# An Antibody Fv Against Acylphosphatase

The target is acylphosphatase from Bacteria.

Target sequence: MADREAHVIVSGRVQGVWFRASTKEAADRVGARGWVRNLPDGRVEALIQGSEEQVRAVIDFMKVGPPGARVEDIQVVWKEPDQVYDSFSITYA

Starting antibody, heavy chain (HC) and light chain (LC): VH: QVQLQQPGAELVMPGASVKLSCKASGYTFTLYSMHWVKQRPGEGLEWIGEIRPGNGKTNDNQKFKGKATLTVDKSSSTAYMQLSSLTSEDSAVYYCARIDLILPGGYGTDYWGQGTSVTVSS VL: DIQMTQSPSSLSASLGGKVTITCKASQDVRFLLAWYQHKPGKGPRLLIHYIIRLAPGIPSRFSGSGSGRDYSFSISNLEPVDIATYYCLQLGKTGTFGAGTKLELK

Predicted complex (target, then binder):
């Protein structure tokens, strides 16, 4: 079974609202791997690996975010994985 | 259509063990945690624990450590809970449930089995 | 473990009325707080998740609110079908149900 990978950027009120922690929780619960981070411009960026269903589940979470978030835009680019991640981590730019 | 099938009843002797099954269908078994919940007659709901079928990791209520052991068989899409050293306090209905409180936007619908009634008699 | 104190343990209310049930957590559960309806002979039914979000198919007369440690759940325009026991559930780390609130109609 080939892994899928998505690069995701969300805009809006997405920092300071537990967005990264909640994204990691969603990824861990479904078994997706990769990372999520804050960008200096106020956006949140993620790289999500797993089966298509696992990746889509995390993307679907990121479309809405935790209750304190207001996601105004989401950009998703699907691509082939070129690096394998063992877990899902919060990282820093 | 998501279904969680549980046996209706189990009659067991004190001191024995029982292994309760929960067969899942209609969804990707490894994508969602399986939860187990206890209800004694006339009492409220009590959370026992959860298991992530993709990696077998559990998150257990400390009250049930040593009592309940959660496992899965991915090939049959079946979750199991073994109850050990049974006493009359273990007589209850035990539900399996696919509970997901974190994936909003229409994917947060949970599903419950019908429950297995466990009776521990001497 | 996080303890959940649910109040009241029982309620009587009139048809068309409004009731409010509360849960207080022993520590902050963030947003992983849900409300369930449970009727005899049936499995529990999710009403609200993420503190405030209605589950699919649940009518808007059900509502939730709260933050931190204090959470509320309300039913307006009470109907006979609402006779049930209601529970809060937190899944912040481990899971904990509240003790339940039995709702009866006058």
């Amino acid at each position: 079974m080939a892994d899928r990978e998505a690069h995701v950027i969300v805009s809006g009120r997405v920092q300071g609202v537990w967005f990264r922690a909640s994204t990691k929780e969603a990824a861990d619960r479904v078994g997706a791997r990769g990372w999520v981070r804050n960008l200096p411009d106020g956006r949140v960026e993620a790289l999500i690996q797993g089966s298509e269903e696992q990746v889509r589940a995390v993307i679907d979470f990121m479309k809405v975010g935790p209750p304190g978030a207001r996601v105004e835009d989401i950009q998703v680019v699907w691509k082939e994985p070129d690096q394998v991640y063992d877990s899902f981590s919060i990282t820093y730019a | 259509q998501v279904q969680l099938q549980q046996p209706g009843a189990e009659l067991v002797m004190p001191g024995a063990s029982v292994k309760l099954s929960c067969k899942a269908s209609g969804y990707t078994f490894t994508l969602y945690s399986m939860h187990w919940v206890k209800q004694r007659p006339g009492e409220g709901l009590e959370w026992i624990g959860e298991i992530r079928p993709g990696n077998g990791k559990t998150n257990d209520n400390q009250k049930f450590k040593g009592k309940a052991t959660l496992t899965v068989d991915k090939s049959s899409s079946t979750a199991y809970m073994q109850l050990s050293s049974l006493t009359s306090e273990d007589s209850a209905v035990y539900y399996c449930a696919r509970i997901d409180l974190i994936l909003p936007g229409g994917y947060g619908t949970d599903y419950w089995g019908q429950g297995t009634s466990v009776t521990v008699s001497s | 473990d996080i303890q959940m104190t649910q109040s009241p343990s029982s309620l009587s209310a009139s048809l068309g009325g409004k009731v409010t049930i509360t849960c207080k957590a022993s520590q902050d559960v963030r947003f992983l707080l849900a409300w369930y309806q449970h009727k005899p002979g049936k499995g529990p039914r999710l009403l609200i998740h993420y503190i405030i979000r209605l589950a699919p198919g649940i009518p808007s007369r059900f509502s939730g609110s709260g933050s931190g440690r204090d959470y509320s759940f309300s039913i307006s325009n009470l109907e006979p079908v609402d006779i049930a026991t209601y529970y809060c559930l937190q899944l912040g780390k481990t899971g904990t149900f509240g003790a339940g609130t039995k709702l009866e109609l006058k």

Every structure and every outcome below is computed, not measured in a laboratory. Residues are numbered sequentially along each chain.

## CDR-H3 and CDR-H1

What happens when HC D100→N, in CDR-H3, trades a negative charge for a neutral amide of similar size?

Result: Predicted affinity rises, and this variant becomes the current lead. Neither D100 nor N100 has a steady contact with the target, so the contacts do not explain the gain directly. Elsewhere, LC Y50 gains an H-bond to target S22, while HC I102 loses its packing on target R29 and LC R30 loses its packing on target W18.

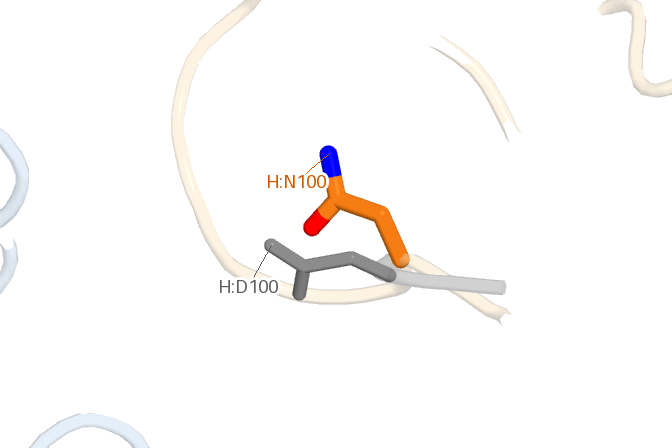
Close-up of HC D100→N, with the old side chain in gray and the new one in orange; target residues are drawn in blue, but none is close enough to appear here. Throughout, dashed lines are the polar contacts of just the one model drawn; the text goes by what most predictions agree on, which may be fewer bonds.

In CDR-H1, HC L31→I keeps the size and the oily character but moves the branch point closer to the backbone. Does so small a substitution matter?

Result: It is predicted to stabilize the complex by a large margin, and I31 is carried forward. Both side chains pack on the same target residues, V30, E53 and Q54. The visible difference is next door, where HC Y32 gains an H-bond to target E53. A better fit of the β-branched side chain is a possible reason, but the contact list alone cannot confirm it.

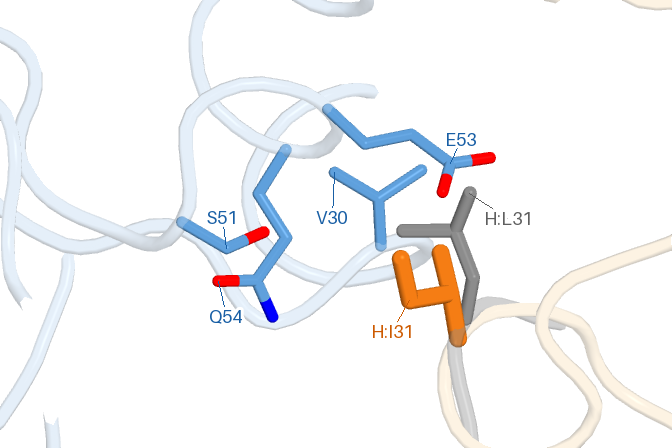
Close-up of HC L31→I, with target residues V30, S51, E53 and Q54.

## CDR-L3 and CDR-L2

LC L91→Y, in CDR-L3, replaces a medium-sized apolar side chain with a larger aromatic one that carries a hydroxyl. How does the complex respond?

Result: Predicted affinity falls sharply, and the current lead keeps L91. The main contact at this position, an H-bond from the residue's own backbone to target R29, survives the substitution. Some contacts even appear, including HC L103 on target A26 and LC R53 to the backbone of target P66, but LC Y50 loses its H-bond to target S22. The added bulk may disturb the surrounding loops; that is an inference, since the contacts do not account for so large a drop.

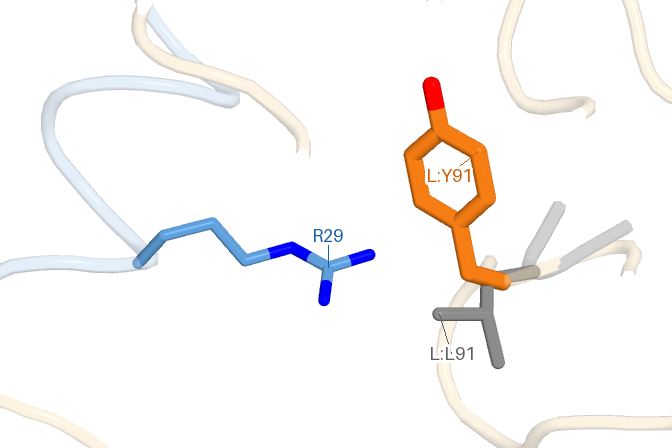
Close-up of LC L91→Y, with target residue R29.

LC Y50→T, in CDR-L2, removes an aromatic ring but keeps a hydroxyl. Is the hydroxyl enough?

Result: The variant is predicted to bind less well, and Y50 stays. Y50 makes an H-bond to target S22 and packs on F61, P66 and P67; T50 keeps only the packing on P67. HC I102 and LC F31 now pack on S22, without making up the difference. The likely reason is size: threonine is too small to cover the same apolar surface.

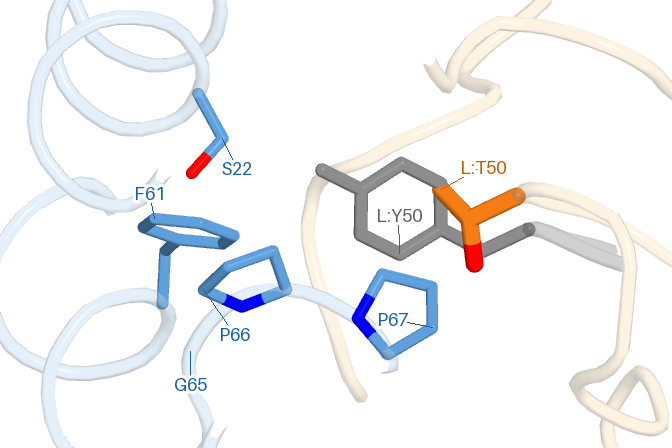
Close-up of LC Y50→T, with target residues S22, F61, G65, P66 and P67.

## The middle of CDR-H3 and its neighbors

What if HC I102→H puts a polar ring in place of an aliphatic side chain?

Result: This substitution is predicted to destabilize the complex strongly, so I102 remains. I102 packs on target E25, A26 and F61, whereas H102 packs on A26 and R29. HC E50 gains a salt bridge with R29, yet HC I31 loses V30, HC L103 loses A57 and LC Y50 loses its H-bond to S22. Histidine is probably too polar to replace isoleucine against A26 and F61.

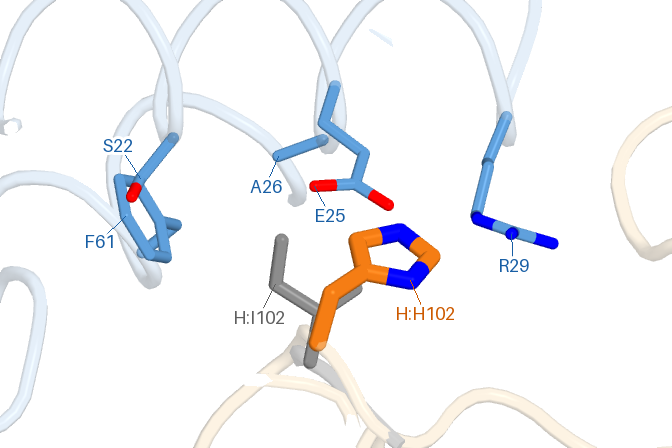
Close-up of HC I102→H, with target residues S22, E25, A26, R29 and F61.

Three apolar positions change together in HC I31→Y/HC L103→I/LC L91→F, spanning CDR-H1, CDR-H3 and CDR-L3. Can the interface absorb them all?

Result: A large fall in predicted affinity follows, and none of the three is kept. In the current lead, I31 packs on target V30, E53 and Q54, L103 packs on A57, and the backbone of L91 makes an H-bond to R29. The model cannot place the variant reliably on the target, so its new contacts cannot be read. Nor can the blame be divided among the three substitutions.

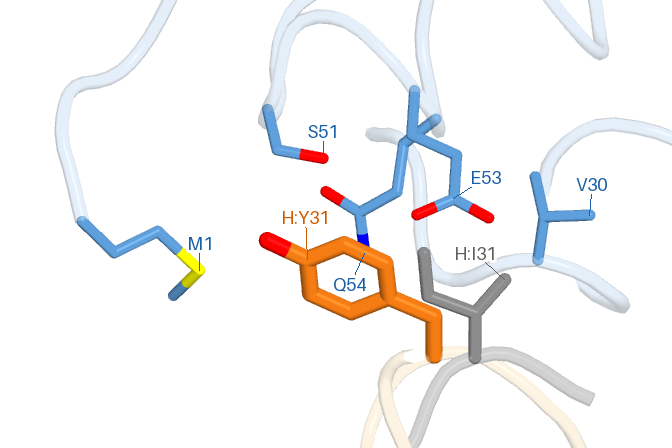
Close-up of HC I31→Y, with target residues M1, V30, S51, E53 and Q54.

Another triple, HC T28→Y/I102→L/P104→R, enlarges a small polar residue in CDR-H1, reshapes an aliphatic one in CDR-H3 and adds a positive charge nearby. What does it do?

Result: The complex is predicted to be much weaker, and the current lead is unchanged. Before the substitutions, T28 makes an H-bond to target E53, I102 packs on E25, A26 and F61, and P104 packs on D60 and F61. Afterwards there is no dependable placement to compare. The three arrive together, so the result does not show which one does the harm.

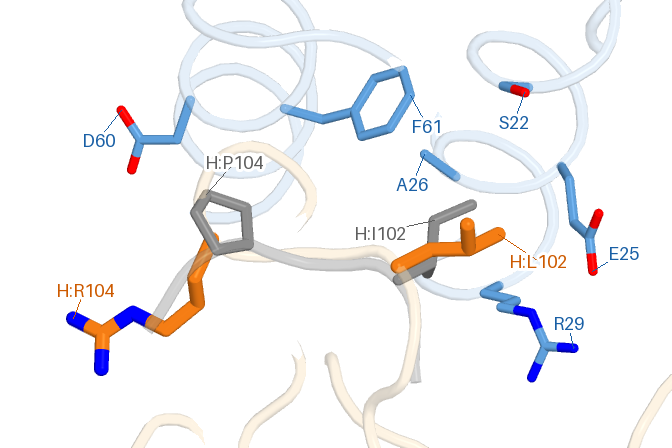
Close-up of HC I102→L and P104→R, with target residues S22, E25, A26, R29, D60 and F61.

HC L103→E tests one CDR-H3 position alone, exchanging an oily side chain for a negatively charged one. Is the charge tolerated?

Result: It is not, according to the model: predicted affinity drops steeply and L103 stays. L103 packs on target A57, a small apolar residue. With E103 the model no longer settles on a trustworthy binding arrangement. A plausible reason is that a carboxylate gains nothing from A57 and gives up the apolar contact.

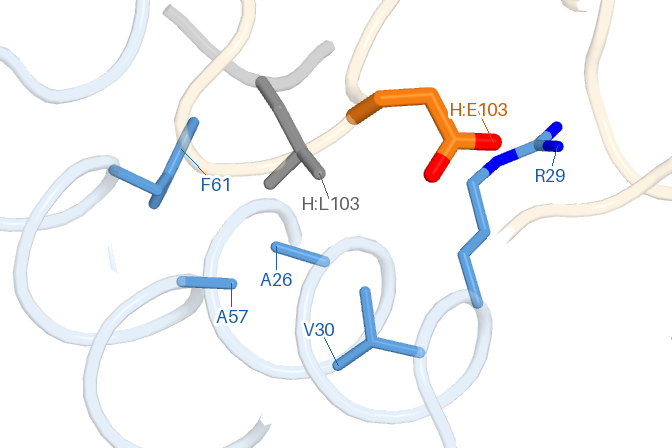
Close-up of HC L103→E, with target residues A26, R29, V30, A57 and F61.

Farther along CDR-H3, HC G106→E/Y107→S adds a charged side chain and cuts an aromatic one down to a small hydroxyl. Which way does the prediction move?

Result: Predicted affinity rises, and both substitutions join the current lead. Yet contacts are lost: Y107 packs on target A57 and D60 and makes an H-bond to D60, while S107 has no steady contact. E106, like G106, touches nothing steadily, and HC Y32 loses its H-bond to E53. The contacts leave the gain unexplained, and the pair cannot be separated.

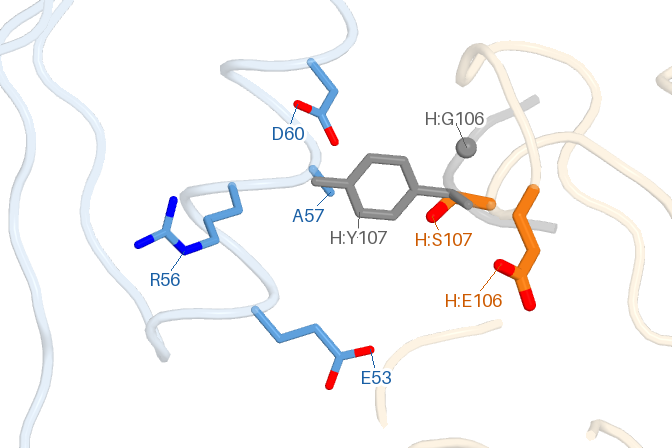
Close-up of HC G106→E and Y107→S, with target residues E53, R56, A57 and D60.

## CDR-L1 and the loops around it

LC R30→M/F31→M, in CDR-L1, replaces a positive charge and an aromatic ring with two flexible, apolar side chains. What is the effect?

Result: Predicted affinity stays about level, and the current lead keeps R30 and F31. R30 forms a salt bridge with target E25 but also sits near the like-charged R29; M30 has no steady contact. F31 packs on W18, P66 and P67, and M31 retains W18 and P66. One inference is that methionine, also apolar, preserves much of what F31 provides.

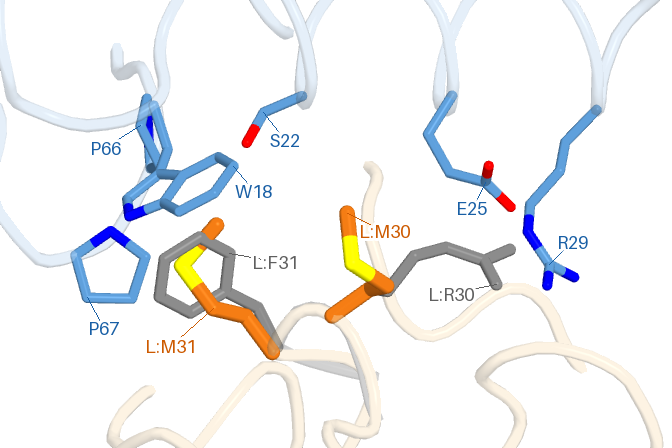
Close-up of LC R30→M and F31→M, with target residues W18, S22, E25, R29, P66 and P67.

Now HC S33→Y/LC I51→V/LC G92→S combines a new aromatic ring in CDR-H1 with two small changes in CDR-L2 and CDR-L3. Does the ring pay off?

Result: Little changes in the prediction, and the variant is not adopted. S33 has no steady contact, while Y33 packs on target R29. V51 makes only a marginal contact with P67, and S92 makes none that lasts. HC Y32 regains its H-bond to E53 and HC E50 a salt bridge with R29, but the backbone H-bond from LC L91 to R29 disappears. These gains and losses may offset one another.

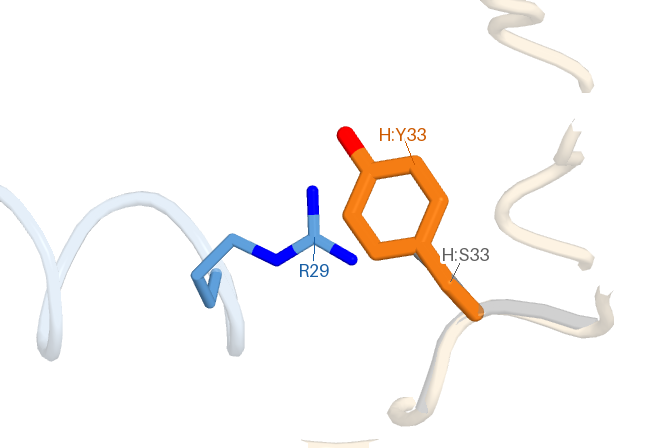
Close-up of HC S33→Y, with target residue R29.

LC F31→R/R53→I/L91→E rearranges charge across all three light-chain CDRs. How does the complex fare?

Result: It is predicted to be far less stable, and the current lead stands. F31 packs on target W18, P66 and P67; R31 keeps only P67. The R53 side chain makes an H-bond to the backbone of G65, which I53 cannot replace. E91 forms a salt bridge with R29, in place of the backbone H-bond from L91. HC R52 also loses its H-bond to the backbone of D28, and LC Y50 its packing on F61. No single substitution can be held responsible.

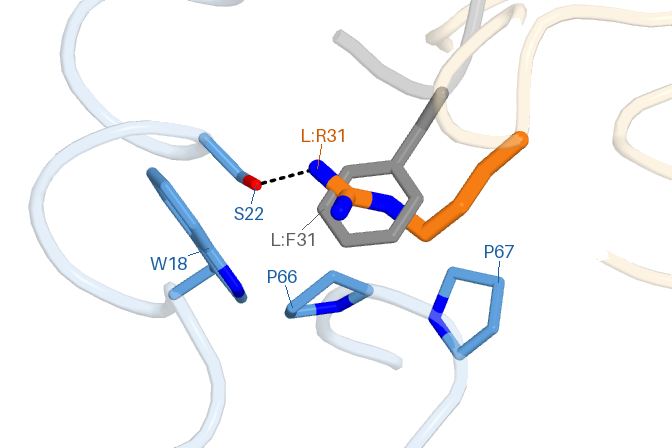
Close-up of LC F31→R, with target residues W18, S22, P66 and P67.

HC G54→N/LC I51→V/LC G92→S places an amide in CDR-H2 alongside the same two light-chain substitutions seen with S33→Y. What changes?

Result: Predicted affinity rises, and all three are carried forward. N54 and S92 have no steady contact, and V51 only grazes target P67. The one new contact is elsewhere: the backbone of HC N100 makes an H-bond to R29. It may contribute, but the contacts do not show how the substitutions produce it, or which of them matters.

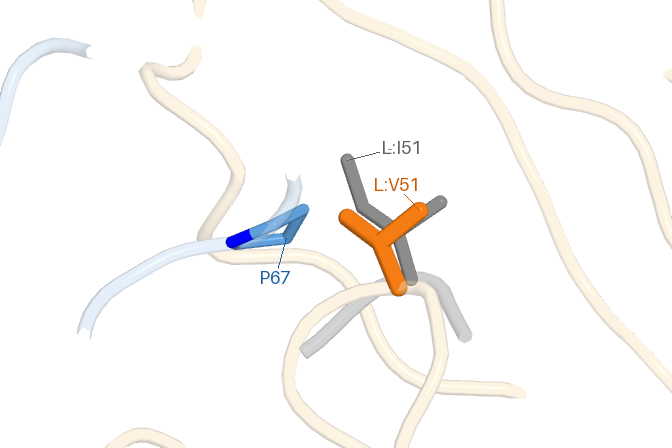
Close-up of LC I51→V, with target residue P67.

## CDR-L1 and CDR-L2 side chains

LC L32→R, in CDR-L1, swaps an apolar side chain for a long, positively charged one. Does the charge find a use?

Result: It finds a partner, but predicted affinity falls heavily and L32 stays. L32 packs on target E25, and R32 forms a salt bridge with it. Meanwhile HC N100 loses its backbone H-bond to R29, HC I102 its packing on F61 and HC L103 its packing on A57. Perhaps the cost of stripping water from arginine outweighs the new salt bridge.

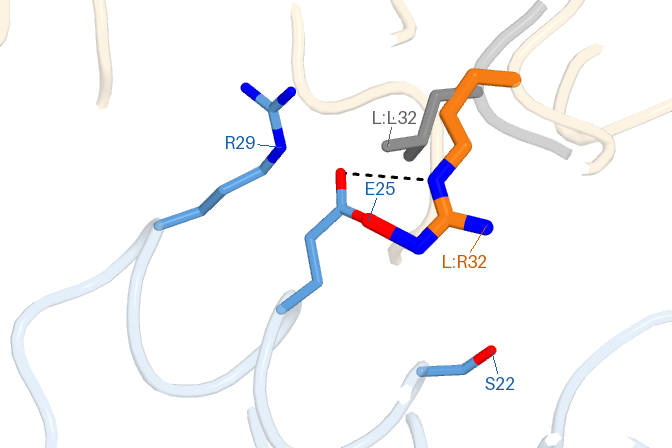
Close-up of LC L32→R, with target residues S22, E25 and R29.

In CDR-L2, LC Y50→N/R53→Y removes one aromatic ring and adds another three positions along. Is the trade even?

Result: No; the variant is predicted to bind less well, and the current lead is retained. N50 loses Y50's H-bond to target S22 and its packing on P66, keeping only faint contact with F61 and P67. Y53 packs on V64 and P67 and preserves the H-bond to the backbone of G65. The loss of Y50's ring is a reasonable suspect, as Y50→T alone also lowers the prediction, but this pair does not isolate it.

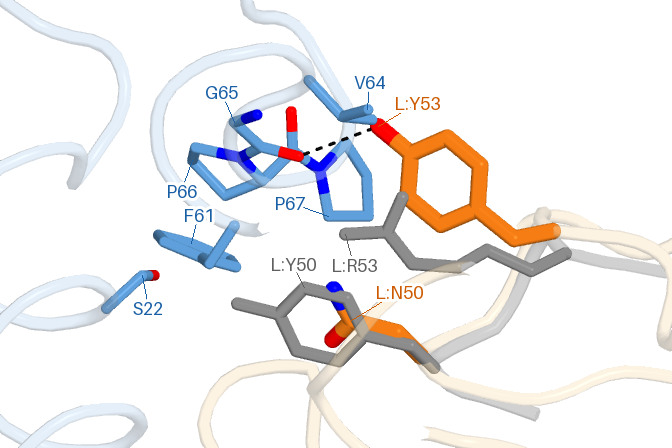
Close-up of LC Y50→N and R53→Y, with target residues S22, F61, V64, G65, P66 and P67.

LC F31→Y keeps the aromatic ring in CDR-L1 and adds a hydroxyl. Is the difference felt?

Result: Hardly: predicted affinity is about the same, and F31 is kept. F31 packs on target W18, P66 and P67, while Y31 holds P66 and P67 but loses W18. The shared aromatic ring probably explains why the two are so close.

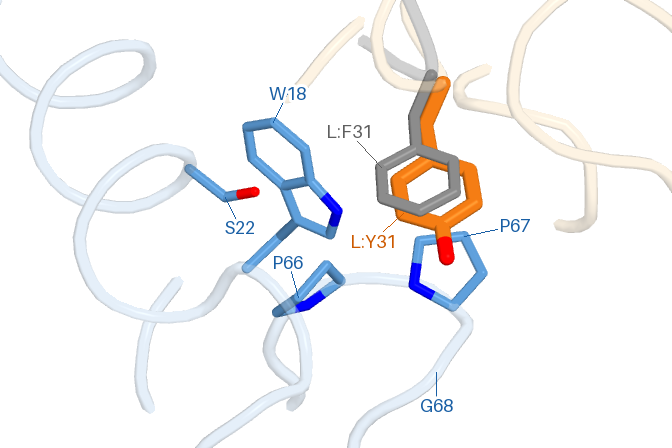
Close-up of LC F31→Y, with target residues W18, S22, P66, P67 and G68.

The best design overall is therefore the variant that adds HC G54→N/LC I51→V/LC G92→S, on top of HC D100→N, L31→I and G106→E/Y107→S. Its predicted affinity is far higher than the starting antibody's.

Final antibody, heavy and light chains: VH: QVQLQQPGAELVMPGASVKLSCKASGYTFTIYSMHWVKQRPGEGLEWIGEIRPNNGKTNDNQKFKGKATLTVDKSSSTAYMQLSSLTSEDSAVYYCARINLILPGESGTDYWGQGTSVTVSS VL: DIQMTQSPSSLSASLGGKVTITCKASQDVRFLLAWYQHKPGKGPRLLIHYVIRLAPGIPSRFSGSGSGRDYSFSISNLEPVDIATYYCLQLSKTGTFGAGTKLELK

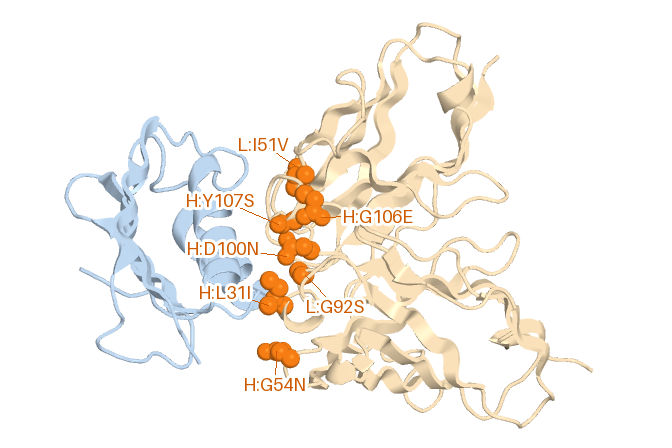
The whole final complex, with the target in pale blue, the binder in pale orange and the side chains that differ from the start shown as orange spheres.

## What this target wants from a binder

The predictions favor apolar side chains in the center. HC I102 meets target E25, A26 and F61, HC L103 meets A57, and LC L32 lies against E25. Single substitutions to H, E and R at these positions, respectively, are all strongly unfavorable, so polar or charged replacements are best avoided there, even when a salt bridge forms.

Around target F61, P66 and P67, the predictions favor a large aromatic at LC 50, where Y also reaches S22. LC 31 suits an apolar or aromatic side chain: F and Y score alike, and M is tolerated alongside R30→M. R at this position appears only in a failing combination.

At HC 31, I is strongly preferred to L. LC 91 favors L over Y, although its listed contact comes from the backbone. HC R52 and LC R53 offer side chains that can H-bond to the target's backbone at D28 and G65; Y53 can also do so.

Finally, contact counting has limits. HC D100→N and G106→E/Y107→S improve the prediction without new contacts of their own, so positions at the edge deserve testing too. HC T28 and P104 change only within a failing triple, and their individual roles remain open.